# Swaps on a three-helix binder for a Streptomyces carrier domain

What surface does this binder cover? It lies across helices and loops of a polyketide synthase phosphopantetheine-binding domain-containing protein from Streptomyces, where greasy and aromatic side chains sit among charged ones. Every structure and every binding effect described here is computed; none has been measured.

Target sequence: MTVDQAVLDWLNTDPDWDLPETTTDGPLAADVTAPSAATLASASQAEREEIMFEYARAEVARSVGLSPAALDTERTLVSVGVGSMLGCELQYRLRDALGVAPELKEILMAKDTHALAGMLLAQLGYGG

Starting binder sequence: SEQLELLEEIRSELSEEEAEEFLRMIRRMVKRYAGDDEEAIVRAFEDAREIFYQYLDYKREQRQ

Modelled complex:
Amino acid sequence: MTVDQAVLDWLNTDPDWDLPETTTDGPLAADVTAPSAATLASASQAEREEIMFEYARAEVARSVGLSPAALDTERTLVSVGVGSMLGCELQYRLRDALGVAPELKEILMAKDTHALAGMLLAQLGYGG
Amino acid sequence: SEQLELLEEIRSELSEEEAEEFLRMIRRMVKRYAGDDEEAIVRAFEDAREIFYQYLDYKREQRQ
Repeated sequence: MTVDQAVLDWLNTDPDWDLPETTTDGPLAADVTAPSAATLASASQAEREEIMFEYARAEVARSVGLSPAALDTERTLVSVGVGSMLGCELQYRLRDALGVAPELKEILMAKDTHALAGMLLAQLGYGG
Repeated sequence: SEQLELLEEIRSELSEEEAEEFLRMIRRMVKRYAGDDEEAIVRAFEDAREIFYQYLDYKREQRQ
């Protein structure tokens, strides 16, 4: 399976990406490590909830350019700044990292960061 | 190609400003997560297509 050269050329067309990487709101600046399937499988349910909450907090914070400690995890994702475009980016990252993600609408309507983590656990088979 | 069809669909279904923003997001995500691996690029575009359709559905629902 090959990719069209026009697509490859389009992927490499990047006048905007010569900008400095020092942006304080750069969502690509920090890597967030998703929990592995092995880690989740060997954890207790309480540990799964804690691990996934920390991961979800880090991903939401990255989406809006905050450190995880600065994120208000008790507000809705929309209210902390995850609009529809950032929600698409977040869904993409969750699919890439975990193989599962809630649909866009579910991400945007999440009541808080714990709700997002719960949806992820449920899709991975650890919900209930 | 299916990838080119997606890019064209995005440009036709969204306003010029929204389409450019969405295309920039796709380019960033594909380059970051698929790199130069062509099989990974194909799969990344498959994911992007699904996400794009969810975006369209969400926008349509917001409008009623």

How does the starting binder sit there? Its helices 1 and 2 meet the target's V7, W10 and L11. Helices 2 and 3 share a second patch around the target's M85, C88 and Y92, with L104 at its edge. Charged pairs surround both, such as the binder's R28 with the target's E89. Each mutant below is compared with the parent sequence, the best design so far.

## Q54F

I'm tempted to drop the Q54F mutant from the panel. Q54, on helix 3, hydrogen-bonds to the target's Q91 and to the backbone of L104, and packs against E103. Would dropping it mean missing a better predicted binder?

No, drop it; predicted binding declines sharply. The model finds no reliable position for F54. Phenylalanine's side chain cannot hydrogen-bond as glutamine's does, which probably explains much of the loss. The parent sequence stays as it was.

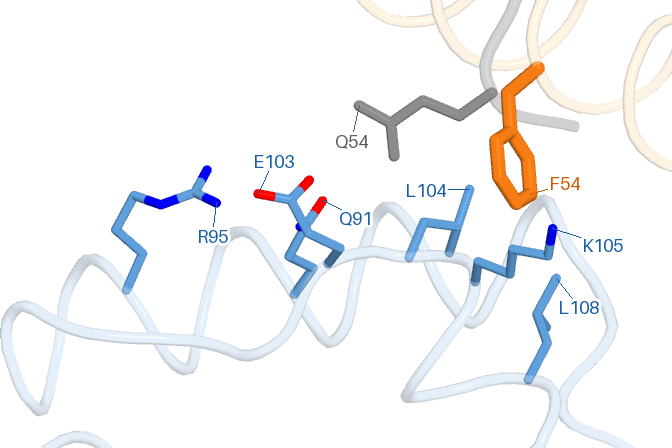
Q54F close-up, with the old side chain gray, the new one orange and the target's residues, including Q91, E103 and L104, blue. Dashes in these pictures mark polar contacts in a single prediction; the description keeps to bonds found in a majority of the models.

## E21Y and R32M

I'd be obliged to know whether E21Y with R32M improves predicted affinity for the target. On helix 2, E21 packs on the target's M85, while R32 sits near R62, a like charge.

No, affinity is predicted to drop. Y21 keeps M85 and gains a hydrogen bond to the target's E89; M32 holds no steady contact. These contacts don't explain the decline, and the pair leaves it unclear which swap is responsible. Neither is kept.

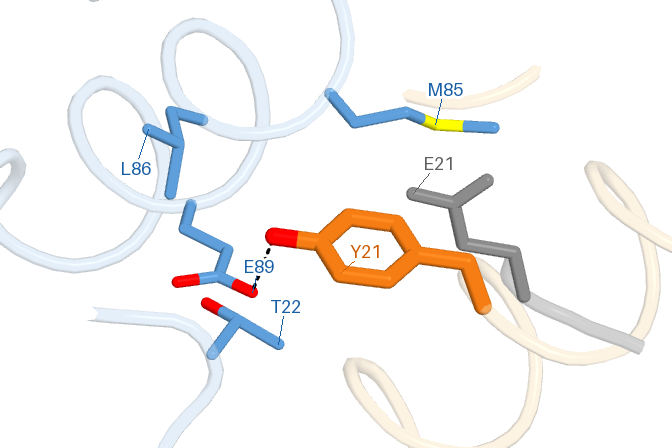
Close-up of E21Y beside the target's M85 and E89.

## M25A

Is the M25A mutant worth synthesizing if the goal is tighter predicted binding? M25, on helix 2, packs on the target's M85 and E89.

No, it is predicted to bind far worse. A25 still reaches both residues, but alanine is much smaller and probably buries less surface. Elsewhere, the binder's Y55 loses M85 and Y58 loses L104. M25 stays.

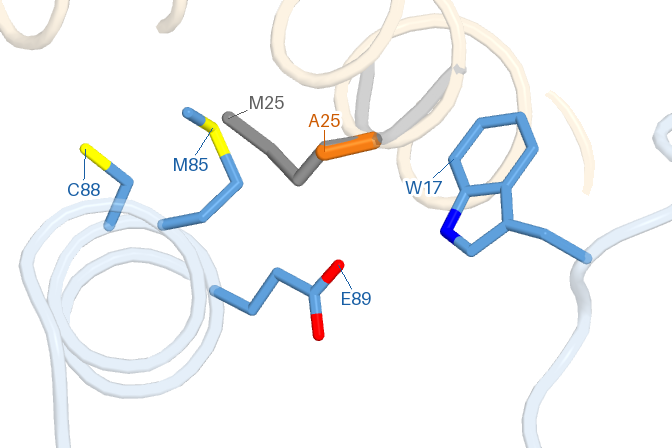
Close-up of M25A beside the target's M85, C88 and E89.

## R27Q and E61L

Would a mutant with R27Q and E61L be predicted to bind less well than the parent sequence? R27, on helix 2, packs on the target's W10 and L11 and hydrogen-bonds to W10's backbone. E61, on helix 3, forms a salt bridge with K105.

No, about as well, by prediction. Q27 keeps all of R27's contacts and adds W17, while L61, being uncharged, gives up the salt bridge. A small gain may offset a small loss, but the pair cannot show that. The parent sequence is unchanged.

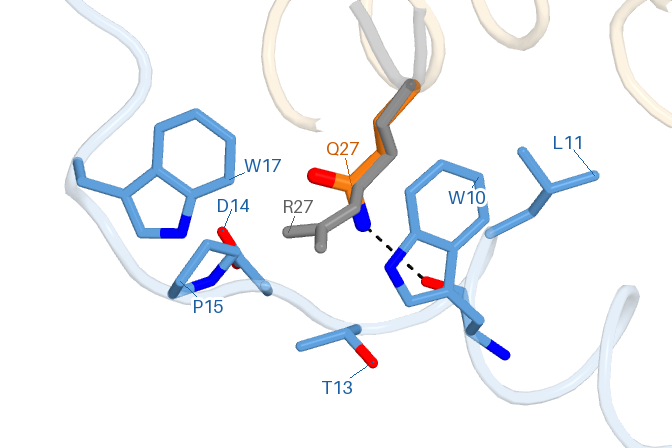
Close-up of R27Q beside the target's W10, L11 and W17.

## M29L

If M29L went into the binder, would the modelled complex be more or less stable? M29, on helix 2, packs on the target's Y92.

More stable, the model predicts. L29 keeps Y92 and adds E89. Nearby, D47 now packs on Y92 and R32 hydrogen-bonds to the backbone of the target's A29, though F45 loses W10. A compact greasy side chain probably suits the spot beside this aromatic ring. L29 joins the parent sequence.

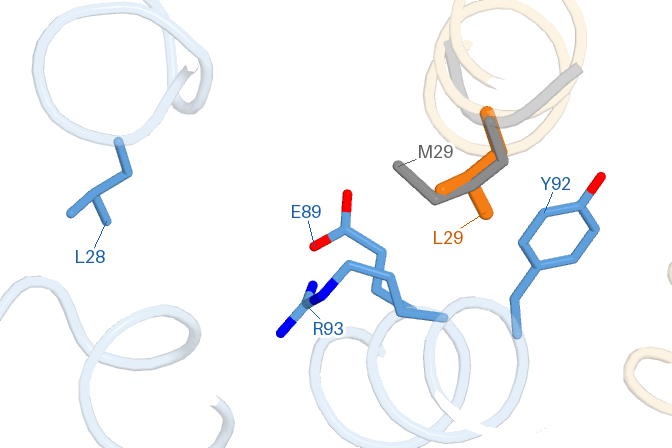
Close-up of M29L beside the target's E89 and Y92.

## L29Y and E38V

How would L29Y with E38V be categorised by prediction: affinity-enhancing, affinity-reducing or affinity-neutral? L29 packs on the target's E89 and Y92. E38, on helix 3, packs on V3 and hydrogen-bonds to its backbone.

Affinity-reducing, by prediction. Y29 packs on Y92 and R93 and hydrogen-bonds to R93, but loses E89. V38 touches T2 and V3, yet its side chain cannot hydrogen-bond, a likely cost. R32 also loses its contacts with the target's A29 and D31. The blame cannot be divided, and both swaps are dropped.

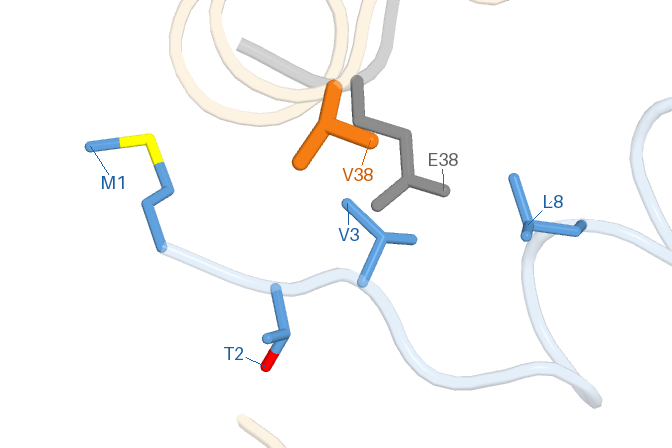
Close-up of E38V beside the target's T2 and V3.

## M25V

I'm inclined to leave the M25V mutant out. In the current parent sequence M25 packs on the target's M85, C88 and E89. Would a better predicted binder be missed?

No, leave it out; predicted binding falls by a wide margin. V25 holds M85 and E89 but loses C88. Valine is greasy too, so its shorter side chain is the likelier problem. M25 remains.

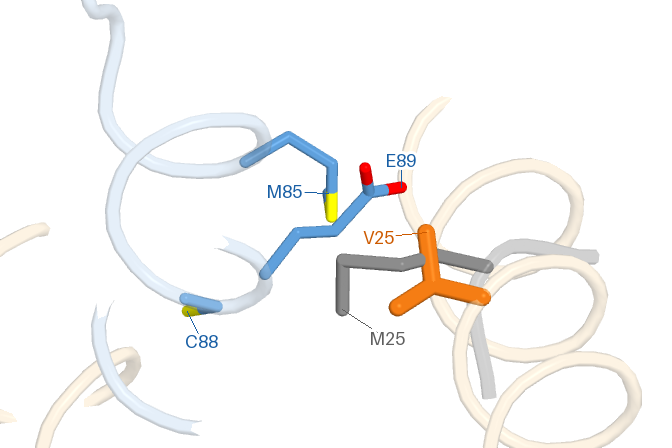
Close-up of M25V beside the target's M85, C88 and E89.

## Y33F and E38N

Could you tell me whether Y33F with E38N improves the binder's predicted affinity? Y33, on helix 2, packs on the target's Y92, R93 and D96; E38 packs on V3 and hydrogen-bonds to its backbone.

No, affinity is expected to drop. F33 keeps all three neighbors, having lost only tyrosine's hydroxyl. N38 still packs on V3 but no longer makes the hydrogen bond, perhaps because its side chain is shorter. Which swap matters more is unresolved, and neither carries forward.

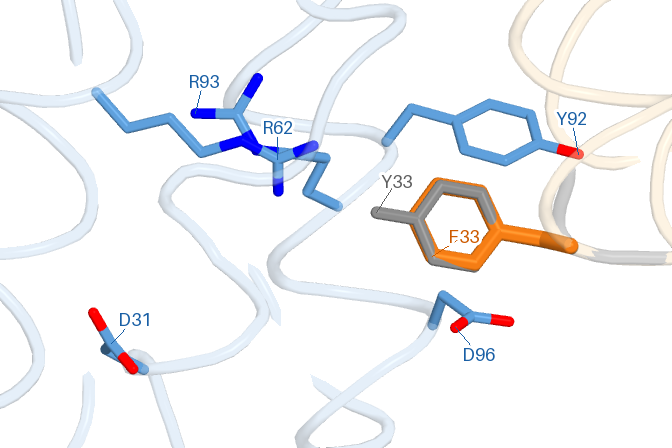
Close-up of Y33F beside the target's Y92, R93 and D96.

## E38W

Is the E38W mutant worth making for tighter predicted binding? This swap tests position 38 alone, where E38 has its packing and hydrogen bond at the target's V3.

Probably not; predicted binding looks unchanged. W38 gives up the hydrogen bond but spreads over T2, V3 and L8. Tryptophan's large greasy surface may make up for the lost polar contact. E38 stays in the parent sequence.

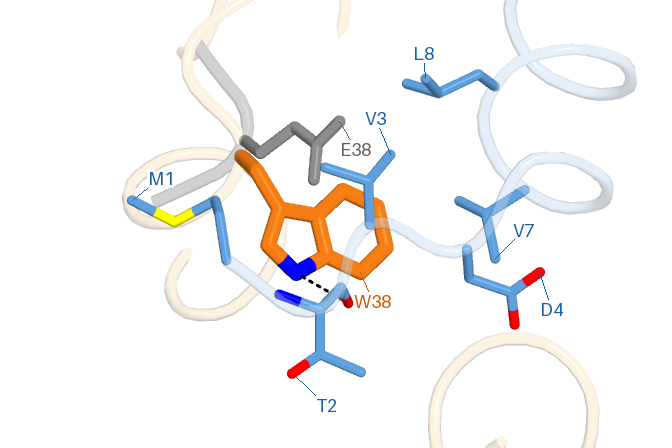
Close-up of E38W beside the target's T2, V3 and L8.

## Y55L and K59E

Would Y55L with K59E be predicted to bind the target less well than the parent sequence? Both sit on helix 3. Y55 packs on the target's S84, M85, C88 and L104, while K59 only grazes S84.

No, it is predicted to bind better. Oddly, the contacts shrink: L55 keeps C88 and L104, E59 touches nothing steadily, M25 loses M85 and D47 loses Y92. The listed contacts therefore don't explain the gain, nor can it be assigned to either swap. Both are carried forward.

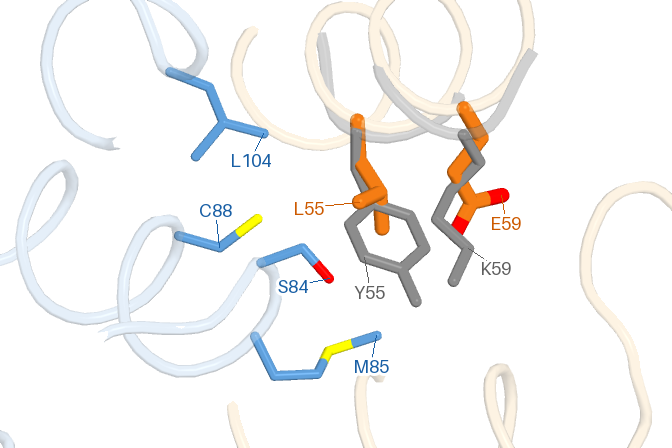
Close-up of Y55L and K59E near the target's S84, M85, C88 and L104.

## A48L and D57E

With A48L and D57E in the binder, would the modelled complex be more or less stable? Neither A48 nor D57, both on helix 3, has a steady contact with the target.

More stable, according to the model. L48 now packs on the target's Y92, and D47 packs there too; E57 comes only marginally near K105. R27 and K31 lose L11. Leucine's added greasy surface against Y92 is a plausible source of the gain, though the swaps were not tested apart. Both join the parent sequence.

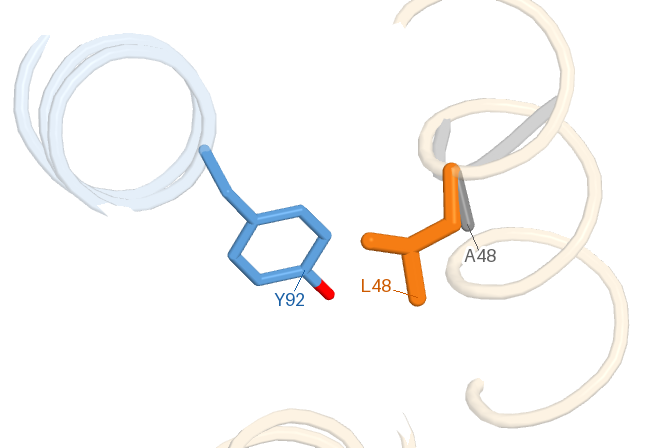
Close-up of A48L beside the target's Y92.

## M25P and R28I

Is the mutant with M25P and R28I predicted to be affinity-enhancing, affinity-reducing or affinity-neutral? M25 now packs on the target's C88 and E89, and R28, also on helix 2, forms a salt bridge with E89.

Strongly affinity-reducing, by prediction. P25 keeps only E89, and I28 has no steady contact. Proline tends to disrupt helices, so it probably contributes, although the pair doesn't isolate it. Both swaps are set aside.

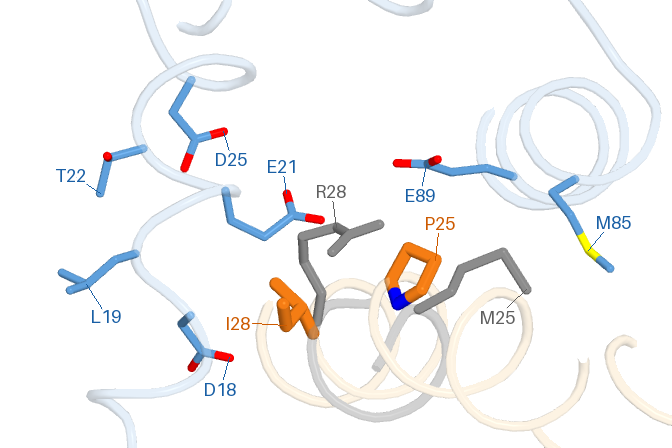
Close-up of M25P and R28I near the target's M85 and E89.

## Y33E and E50M

Should Y33E with E50M be struck from the panel, or would that lose a better predicted binder? Y33 packs on the target's Y92, R93 and D96; E50, on helix 3, forms a salt bridge with R95.

Strike it; binding is predicted to decline. E33 sits near D96, which carries the same charge, a likely penalty. M50 makes no steady contact, and D47 loses its own salt bridge with R95. The two effects remain tangled, and the parent sequence stands.

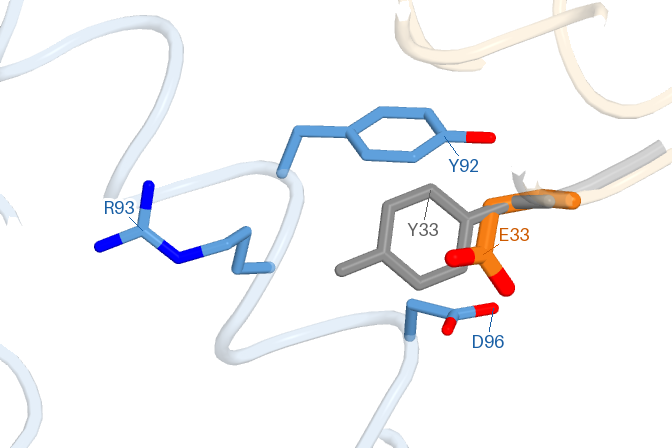
Close-up of Y33E beside the target's Y92, R93 and D96.

## L29I

Does L29I improve predicted affinity for the target? L29 packs on E89 and Y92.

No, affinity is predicted to hold steady. I29 keeps Y92 and loses E89, while L4 loses D4. Isoleucine and leucine are alike in size and greasiness, which probably explains the small effect. L29 stays.

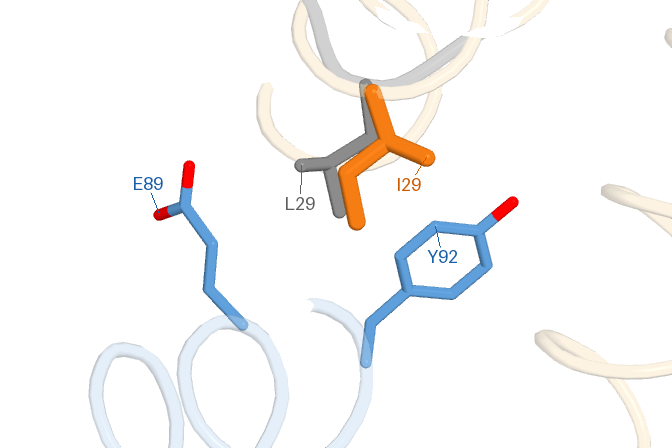
Close-up of L29I beside the target's E89 and Y92.

## I26T

For tighter predicted binding, is the I26T mutant worth synthesizing? I26, on helix 2, packs on the target's W10.

Probably not; the model sees no real change. T26 still packs on W10, and R27 gains L11. Retaining the W10 contact may be enough here, even with a more polar side chain. I26 is kept.

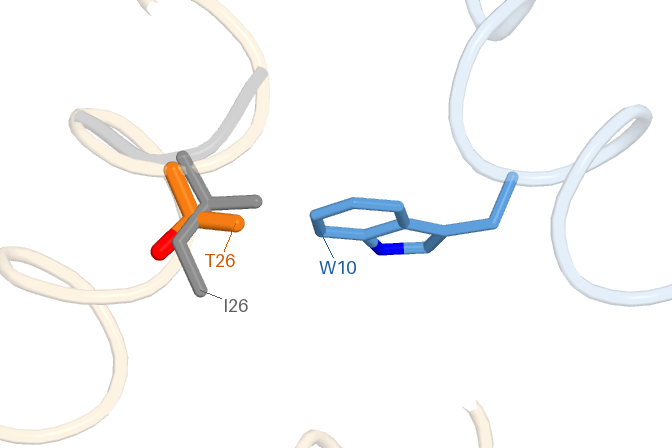
Close-up of I26T beside the target's W10.

## R28M and E50R

Would R28M with E50R be expected to bind less well than the parent sequence? R28 has its salt bridge with the target's E89, and E50 has one with R95.

No, about as well, by prediction. M28 still packs on E89, but R50, now sharing R95's charge, has no steady contact. D47 loses its salt bridge with R95 and R27 its hydrogen bond to W10's backbone, while K31 gains L11. The contacts don't explain why so little changes. Neither swap is adopted.

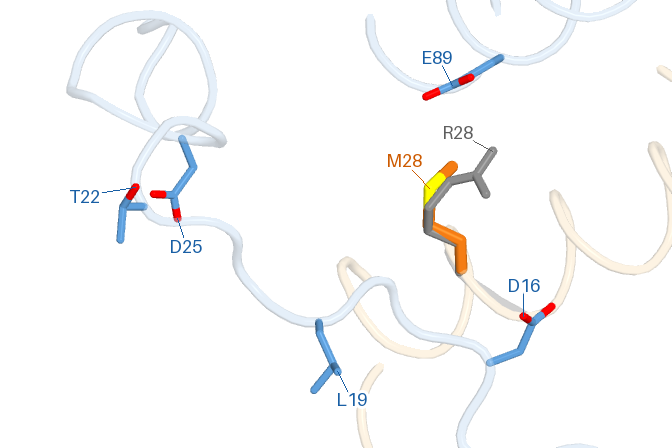
Close-up of R28M beside the target's E89.

## The sequence that stands

Which design is the overall best? It is the parent sequence carrying M29L, Y55L, K59E, A48L and D57E, predicted to bind far better than the starting binder.

Final binder sequence: SEQLELLEEIRSELSEEEAEEFLRMIRRLVKRYAGDDEEAIVRAFEDLREIFYQLLEYEREQRQ

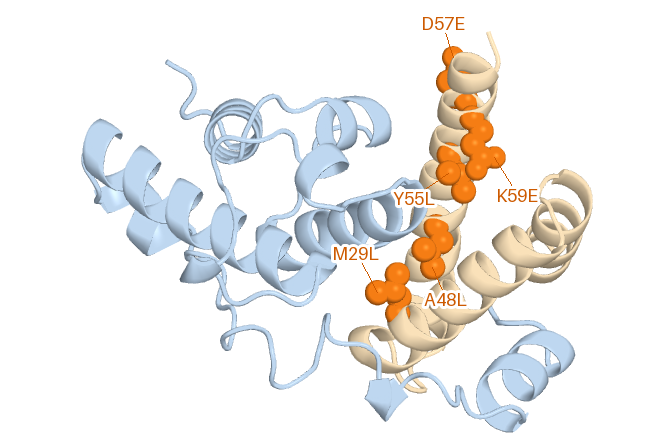
The whole final complex, with the target pale blue, the binder pale orange and the side chains that differ from the start shown as orange spheres.

## What this target wants from a binder

Which positions carry the interface? The predictions speak most clearly for M25 and Q54. Position 25 favors a long, greasy methionine near the target's M85, C88 and E89: alanine and valine each carry a large predicted cost alone, and proline fares badly in a pair. Position 54 favors a side chain that can hydrogen-bond to Q91 and L104's backbone, not a greasy ring.

What suits the target's Y92? Compact greasy side chains look favorable. Leucine at 29 is predicted to beat methionine and match isoleucine, while tyrosine appears only in a losing pair. Leucine at 48 and at 55 each arrives in a winning pair, so their individual credit is unproven. Tyrosine at 33 is the safer choice, since phenylalanine and glutamate both appear in losing pairs.

Where is there freedom? By prediction, position 26 accepts threonine, and 38 accepts tryptophan in place of glutamate, though valine and asparagine there come with losing pairs. The paired swaps at 27 and 61, and at 28 and 50, suggest that some salt bridges at the rim can go without a net predicted loss.

What is best avoided? The predictions advise against shortening M25, putting a greasy ring at 54, or placing proline within helix 2. A negative charge at 33, close to the target's D96, also looks risky. And a longer list of contacts is no guarantee: E21Y with R32M gains a hydrogen bond and is still predicted to bind worse.